# Nanobody variants against a Bacteroidales DUF4625 protein

The target was a DUF4625 domain-containing protein from Bacteroidales, possibly a single domain of it.

Target sequence: MLVSCDKDEKADVTKPEIKLNAPKEGAVLKIGDKHGVHFDMDLSDDVMLKSYLIEIHSNFDNHTHTKSGDGTVAFSFKKSYDVSGKKNAHIHHHDIQIPENATPGKYHLMVYCTDAAGNEQRIPERNIVLSKDAPDHDGHHHEH

Starting nanobody, numbered sequentially rather than by an antibody scheme: EVQLVESGGGLVQAGGSLRLSCVASGITSENLIIAWYRQPPGNERDWVATIAHEFKAYADSVKGRFTVSRDNAKNTLYLQMNSLEPEDTATYYCWDLRRKIWGQGTLVTVSS

Modelled complex:
């Protein structure tokens, strides 16, 4: 019987790795912050990365608005980013902008990462909180 | 000067309940946005819950068991903890989001 080292020849089934450093679980992010959301993440793959996707959608608890009527709109975000040609990537940007009319409350943040072989990793849903009363991201001087 | 003082920690049997208090001074509790954090022994501080003007939010690990509330007459914010598990053992802190001020912490120990 000619048996090589391994019975399964689906060689690259290893998913990429994601370490989402910011926003942290429960982070409170200011609605309308012109600097954008501090996003910091490390990606790695044993062969080659391809892309990552950021997705945000509402996850309101029963204590916030039951219906829109206050002039706000539930925020959503979905965008893919290219990291092809790298085995490791350190991601740091402020591309996510929360508009002034975003509904305050709890949101889920998801990150997916796909390698060049098509394997996909995702993080567990990360809870973030959008608030008009959070301090500015870059530490503007206090007012009021 | 704004200060936050936590209290109500102690030793409790698994399955039991405990209510933590965060008493504010130097500002009225109605003007606070407070997050509760906990630090298990030897670990980082983990987010537990947030209470703001228009909403409450909870970490998935405590949702359905923990409730935040505010009593403005007593200038106090509460964390009601039900169905406690040994994994809930930690020092619990209240955190003033806007002023970035921690309280001193109150220890909760849940015995099996």

All structures and binding effects described here were computed, not measured.

## Lys56Arg

The first variant carried Lys56Arg in the nanobody's CDR2, where the lysine had no lasting contact with the target. Predicted binding was weaker, and the starting design remained the running best. The variant could not be placed reliably on the target. Contacts did not explain this, though such sensitivity to a mild replacement suggested a fragile starting pose.

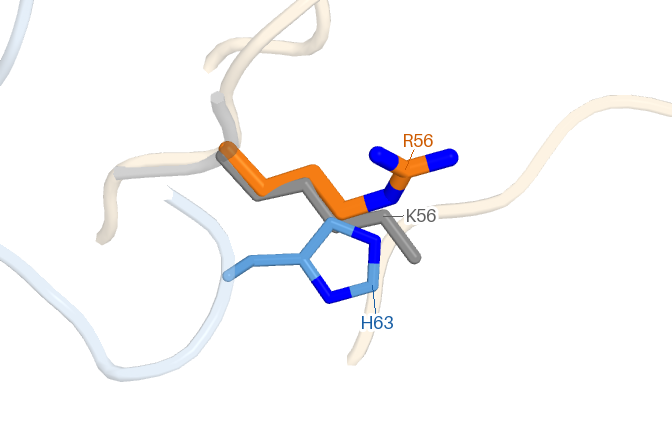
Lys56Arg overlaid on the earlier pose near target His63, with the old side chain gray, the new one orange and target residues blue. Each close-up shows one of several predicted models, with close polar atoms joined by dashes; the discussion ignores those that don't recur across predictions.

## Ile33Tyr and Phe55Leu

Ile33 in CDR1 had rested against target Asp133, and Phe55 in CDR2 against target Pro104, Gly105, Val129 and Ser131. With Ile33Tyr and Phe55Leu, the nanobody was predicted to bind worse. Its position became uncertain, and because both replacements altered packing residues, neither could be singled out.

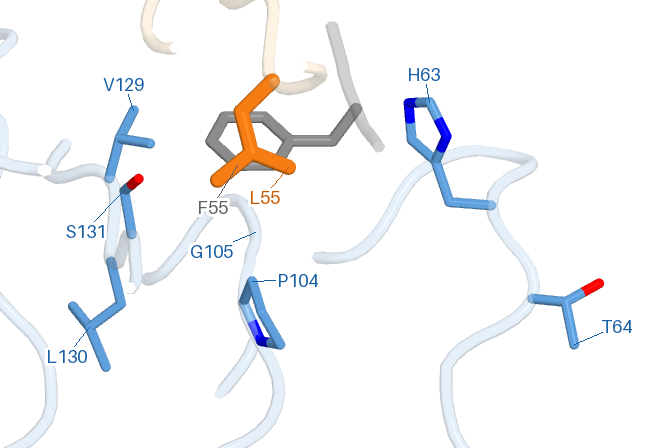
Phe55Leu with target Pro104, Gly105, Val129 and Ser131.

## Thr50Trp and Glu54His

Thr50Trp and Glu54His changed marginal CDR2 contacts: Thr50 had grazed target Val28, and Glu54 target Thr64, His65 and Pro104. Predicted affinity was lower, with no dependable binding arrangement. The bulky tryptophan may have been hard to accommodate, but its effect was not tested separately.

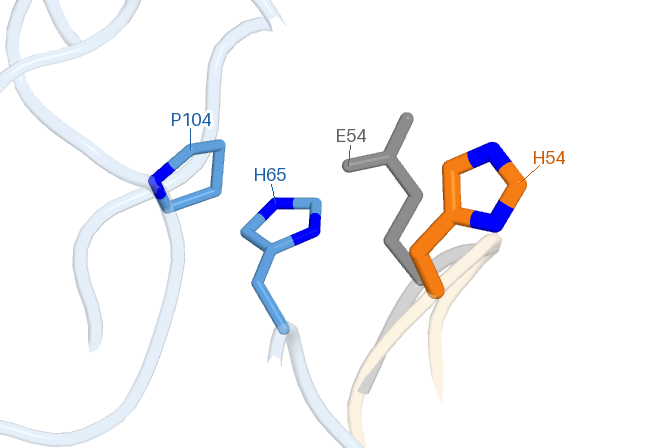
Glu54His overlaid on the earlier pose near target His65 and Pro104.

## Glu54Arg and Lys56Asp

Glu54Arg and Lys56Asp reversed the charges at the lightly touching Glu54 and at Lys56, which had no steady partner. This variant was predicted to bind worse and found no convincing placement. The old contacts offered little explanation.

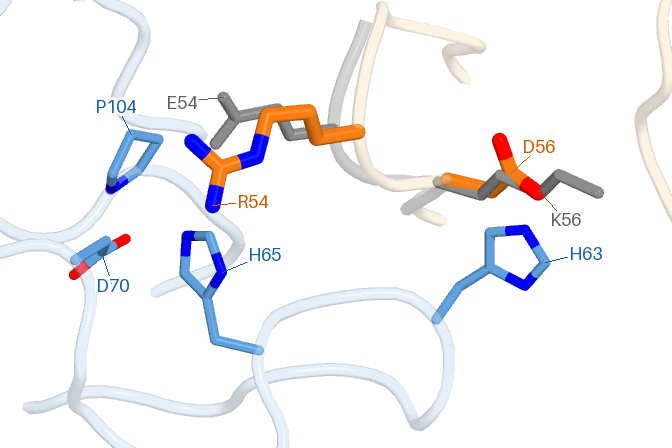
Glu54Arg and Lys56Asp overlaid on the earlier pose near target His63, His65, Asp70 and Pro104.

## Phe55Ile and Leu97Arg

Phe55Ile changed the residue covering the target's Pro104 and Val129 patch, while Leu97Arg changed the CDR3 residue lying against target Val28. Predicted binding weakened, and the pose was unresolved. A charge beside the nonpolar valine could have been costly, although the pair did not isolate that effect.

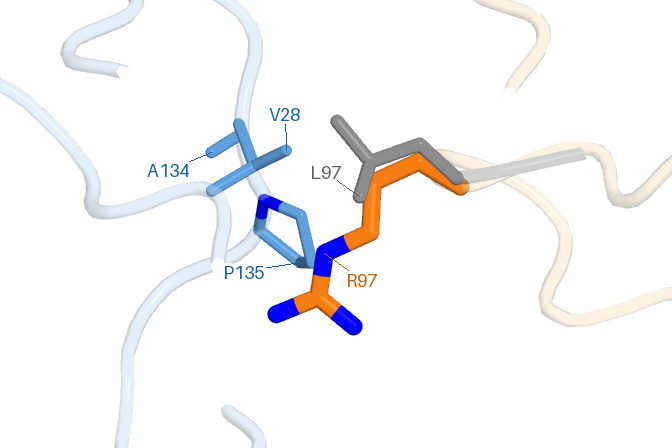
Leu97Arg overlaid on the earlier pose near target Val28, Ala134 and Pro135.

## Phe55Ser

Phe55Ser alone removed the ring that lay across target Pro104, Gly105, Val129 and Ser131. Predicted affinity was lower, again without a trustworthy pose. Small, polar serine probably covered too little of this largely nonpolar patch.

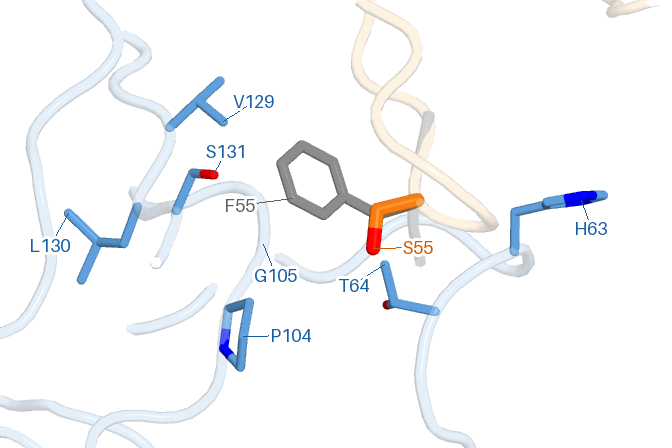
Phe55Ser overlaid on the earlier pose near target Pro104, Gly105, Val129 and Ser131.

## Lys100Gln

Lys100Gln neutralized a CDR3 lysine that had only brushed target Pro135. The variant was predicted to bind worse, so the starting design was still the running best. No reliable pose emerged. Losing a positive charge near the target's aspartate-rich loop may have mattered more than the faint contact implied.

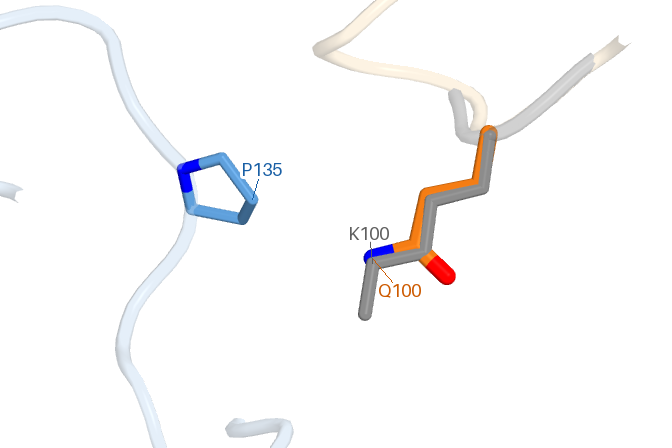
Lys100Gln overlaid on the earlier pose near target Pro135.

## Leu97Trp

Leu97Trp enlarged the side chain resting on target Val28. Predicted binding was stronger, and this variant became the running best. Trp97 reached target Ala27 as well as Val28, while the nanobody's Ile33 gained contact with target Val28 and Ala134. The broad indole ring probably covered these small nonpolar residues more fully and helped seat the neighboring loop.

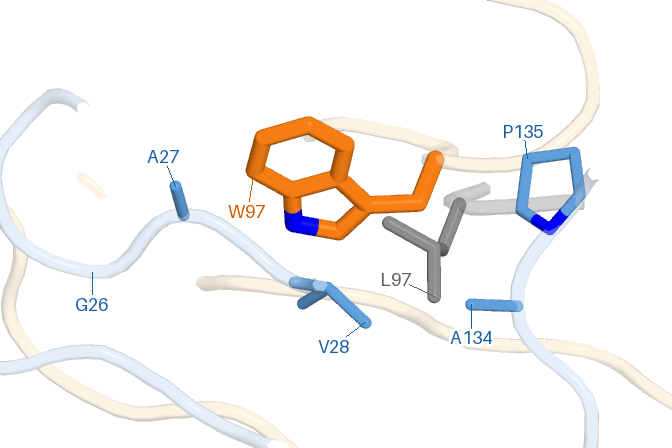
Leu97Trp with target Gly26, Ala27, Val28, Ala134 and Pro135.

## Lys56Arg again

Lys56Arg was next made on the new running best, where Lys56 just grazed target Asp61. Predicted affinity was about the same, and the replacement was not kept. Arg56 found no steady partner. The contrast with the first attempt suggested that the earlier loss reflected a fragile pose more than a need for lysine.

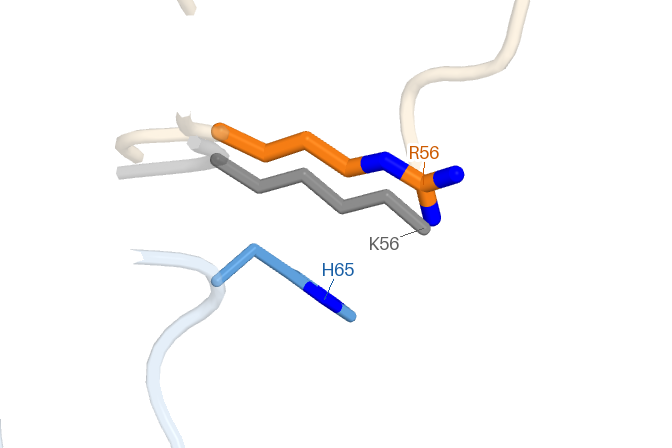
Lys56Arg near target His65.

## Tyr58His and Lys100Arg

Tyr58 in CDR2 had hydrogen-bonded through its backbone to target Asp61 and Lys106, whereas Lys100 now lacked a steady contact. With Tyr58His and Lys100Arg, the nanobody was predicted to bind better, and both were carried forward.

His58 kept the backbone bonds and added a side-chain hydrogen bond to target Asp61. Arg100 formed a salt bridge with target Asp138. Each plausibly suited its acidic partner, so the credit could not be divided.

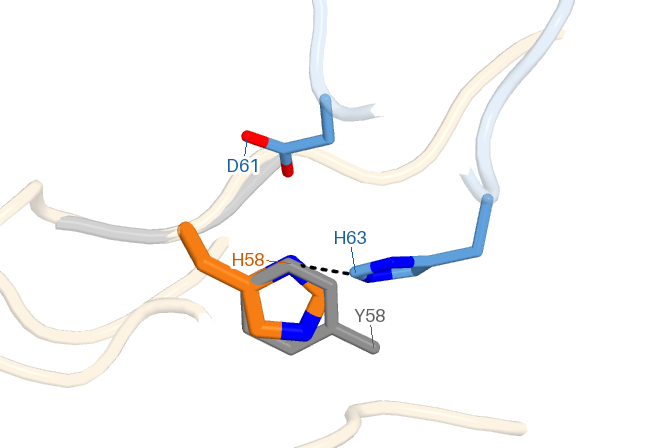
Tyr58His with target Asp61 and His63.

## Glu54Gln and Phe55Tyr

Glu54Gln and Phe55Tyr changed adjacent CDR2 residues. Glu54 had touched target Pro104 and hydrogen-bonded to Ser131, while lying near the like-charged Asp133. Phe55 still covered its usual patch. Predicted binding was far weaker, and the pose became uncertain, so both were discarded. Any relief of charge repulsion may have been outweighed by an altered hydrogen bond or a poorly accommodated tyrosine hydroxyl.

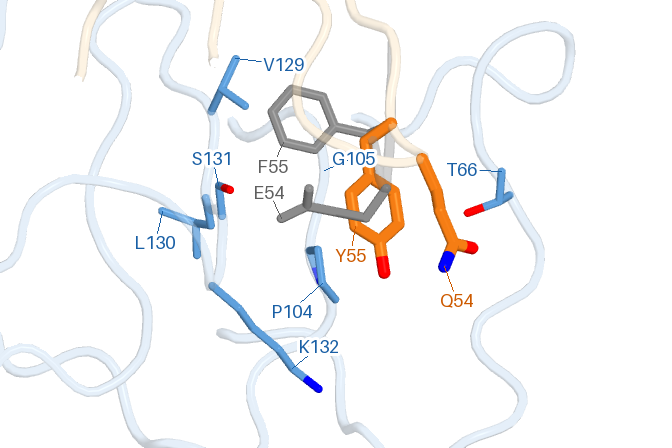
Phe55Tyr and Glu54Gln with target Pro104, Gly105, Val129 and Ser131.

## Trp97Tyr

Trp97Tyr put a smaller aromatic residue where tryptophan had covered target Ala27 and Val28. Predicted affinity was lower, and Trp97 stayed. Tyr97 held on to Val28 but touched target Pro135 instead of Ala27. Together with the leucine result, this suggested that reaching across both Ala27 and Val28 mattered more than simply having a ring.

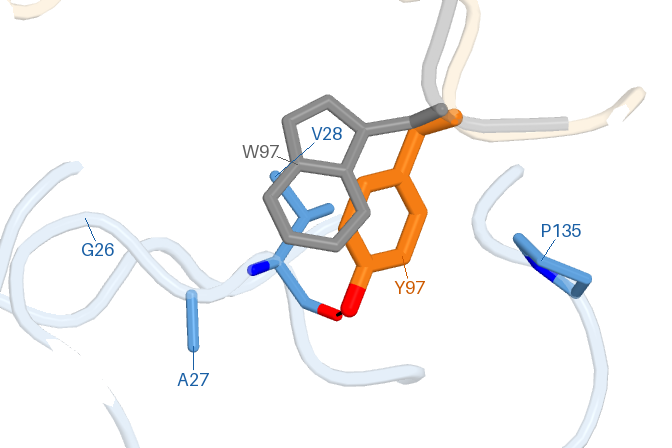
Trp97Tyr with target Gly26, Ala27, Val28 and Pro135.

## Leu32Ala

Leu32Ala shortened a CDR1 side chain with no persistent target contact. The variant was predicted to bind better and became the running best. Ala32 made no steady contact either, although the nanobody's framework Lys63 gained packing against target Asp61. A subtle change in loop shape was possible, but the contacts gave no clear explanation.

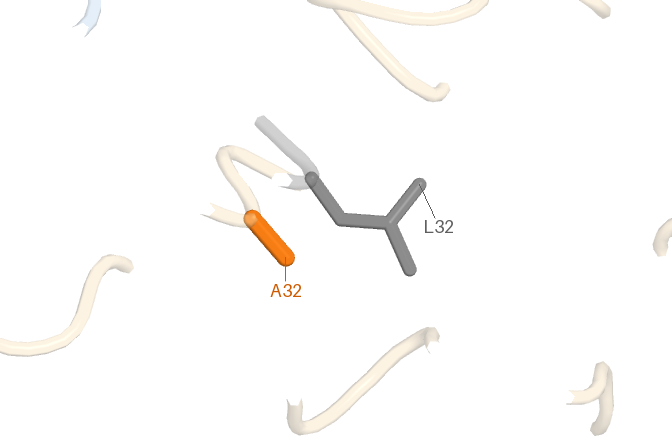
Leu32Ala, with no target residue close enough to be drawn.

## His53Gly

His53Gly removed a CDR2 side chain that had only skimmed target His65. Predicted binding was much weaker, and the histidine was retained. Gly53 had no steady contact, the nanobody's Phe55 lost target Ser131, and its Glu54 moved away from target Asp133. Glycine's flexibility may have unsettled the loop that positioned those residues.

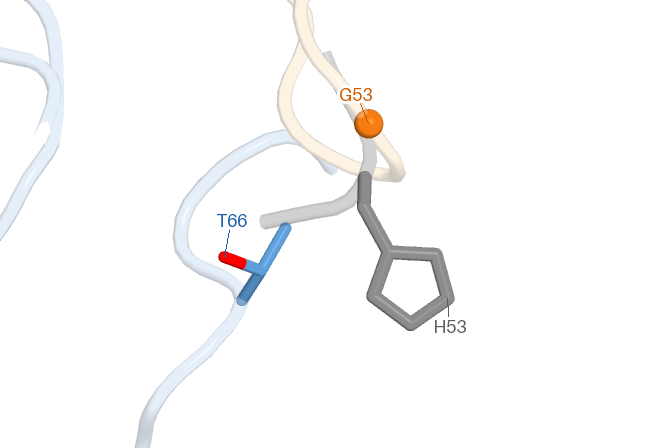
His53Gly near target Thr66.

## Arg98Asn

Arg98Asn replaced a CDR3 arginine that hydrogen-bonded to the backbone of target Asp133. Predicted affinity was essentially unchanged, and Arg98 was kept. Asn98 bonded to the same backbone, suggesting that this position needed hydrogen bonding more than positive charge.

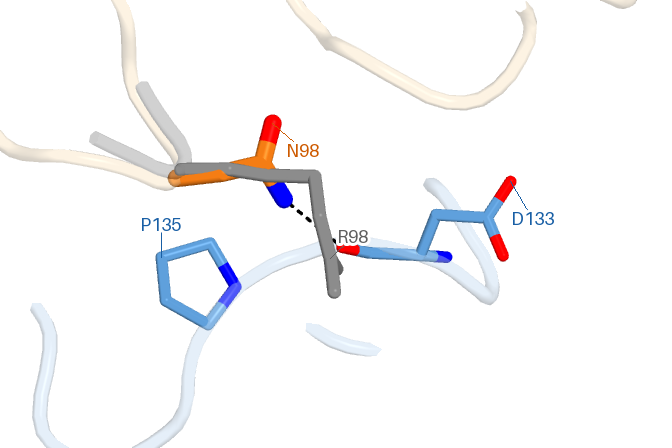
Arg98Asn with target Asp133 and Pro135.

## Ala57Glu

Ala57Glu introduced an acid where the CDR2 alanine had sat against target Lys106. The variant was predicted to bind worse and was dropped. Glu57 touched target Gly105 and Lys106 but formed no salt bridge, while the nanobody's framework Tyr37 gained a hydrogen bond to the backbone of target Glu25. Partly burying an unpaired charge probably cost more than these contacts returned.

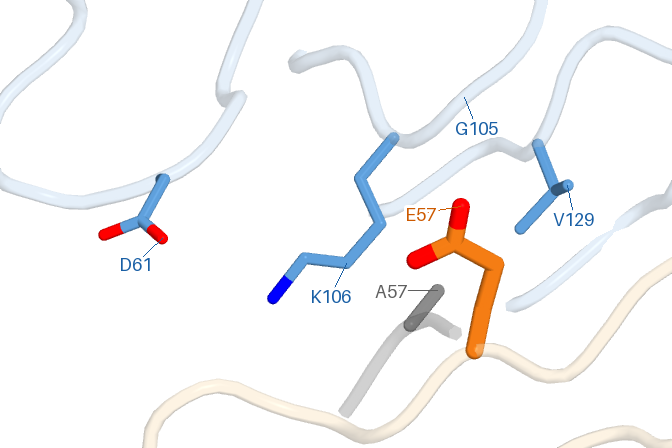
Ala57Glu with target Asp61, Gly105, Lys106 and Val129.

## Phe55Ile

Phe55Ile, now on its own, replaced the ring touching target Pro104, Gly105, Val129 and Ser131. Predicted binding was stronger, making this the running best.

The pose shifted, and Ile55 kept those partners except Ser131. The nanobody's His53 gained a hydrogen bond to target Asp133, and its Glu54 no longer lay close to that like charge. In exchange, framework Trp47 lost target Val129, and His58 lost its side-chain bond to target Asp61.

Compact isoleucine seemed to preserve the nonpolar cover that serine could not supply while letting CDR2 sit more favorably. Its earlier poor showing may have come from Leu97Arg or from the starting background.

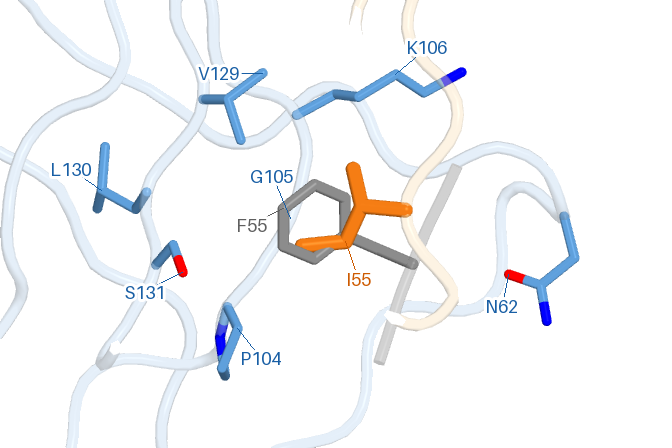
Phe55Ile with target Pro104, Gly105, Val129 and Ser131.

## His58Tyr

His58Tyr restored the original residue at a position that no longer had a steady target contact. Predicted binding was about the same, and His58 stayed. Tyr58 merely grazed target Asn127, so the choice of ring appeared to matter little in the shifted pose.

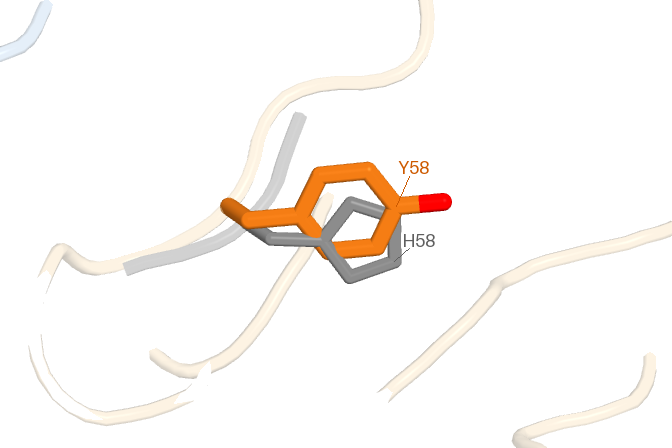
His58Tyr, with no target residue near enough to be shown.

## The overall best design

The best design carried Leu32Ala, Phe55Ile, Tyr58His, Leu97Trp and Lys100Arg. It was predicted to bind far better than the starting nanobody, and its interface was modelled with confidence.

Final sequence: EVQLVESGGGLVQAGGSLRLSCVASGITSENAIIAWYRQPPGNERDWVATIAHEIKAHADSVKGRFTVSRDNAKNTLYLQMNSLEPEDTATYYCWDWRRRIWGQGTLVTVSS

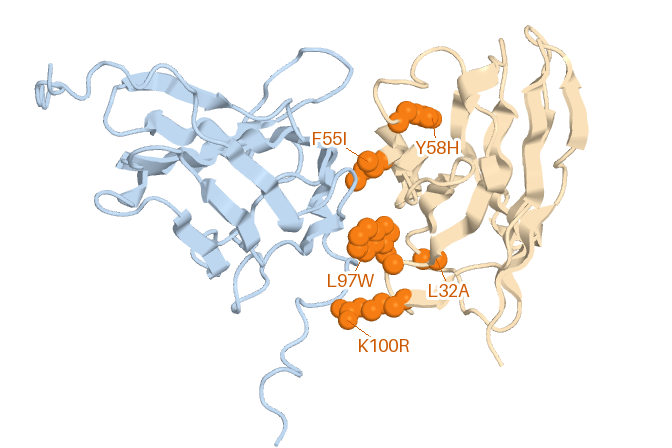
The whole final complex, with the target pale blue, the nanobody pale orange and side chains that differ from the start as orange spheres.

## What this target wants from a binder

The predictions favored nonpolar cover on two target patches. Over Ala27 and Val28, tryptophan at nanobody position 97 outperformed leucine and tyrosine, with Ile33 alongside touching target Val28, Asp133 and Ala134. Over Pro104, Gly105 and Val129, they favored a compact hydrophobic residue, Ile55. Small Ala57 fitted against target Lys106, and framework Trp47, never varied, lay on target Glu25, Gly26 and Asn127.

Along the target's acidic loop, the model favored hydrogen-bonding side chains. The nanobody's His53 bonded to Asp133, which Asn31 also touched. Arginine or asparagine at 98 reached the Asp133 backbone, and Arg100 ended up bonded to the Asp136 backbone. Alanine was preferred to leucine at 32 for unclear reasons, while 56 and 58 tolerated similar residues in the improved designs.

The predictions argued against glycine at 53, serine at 55, glutamate at 57 and glutamine at 100. Every paired replacement involving Glu54 also lowered predicted binding, though none isolated that position.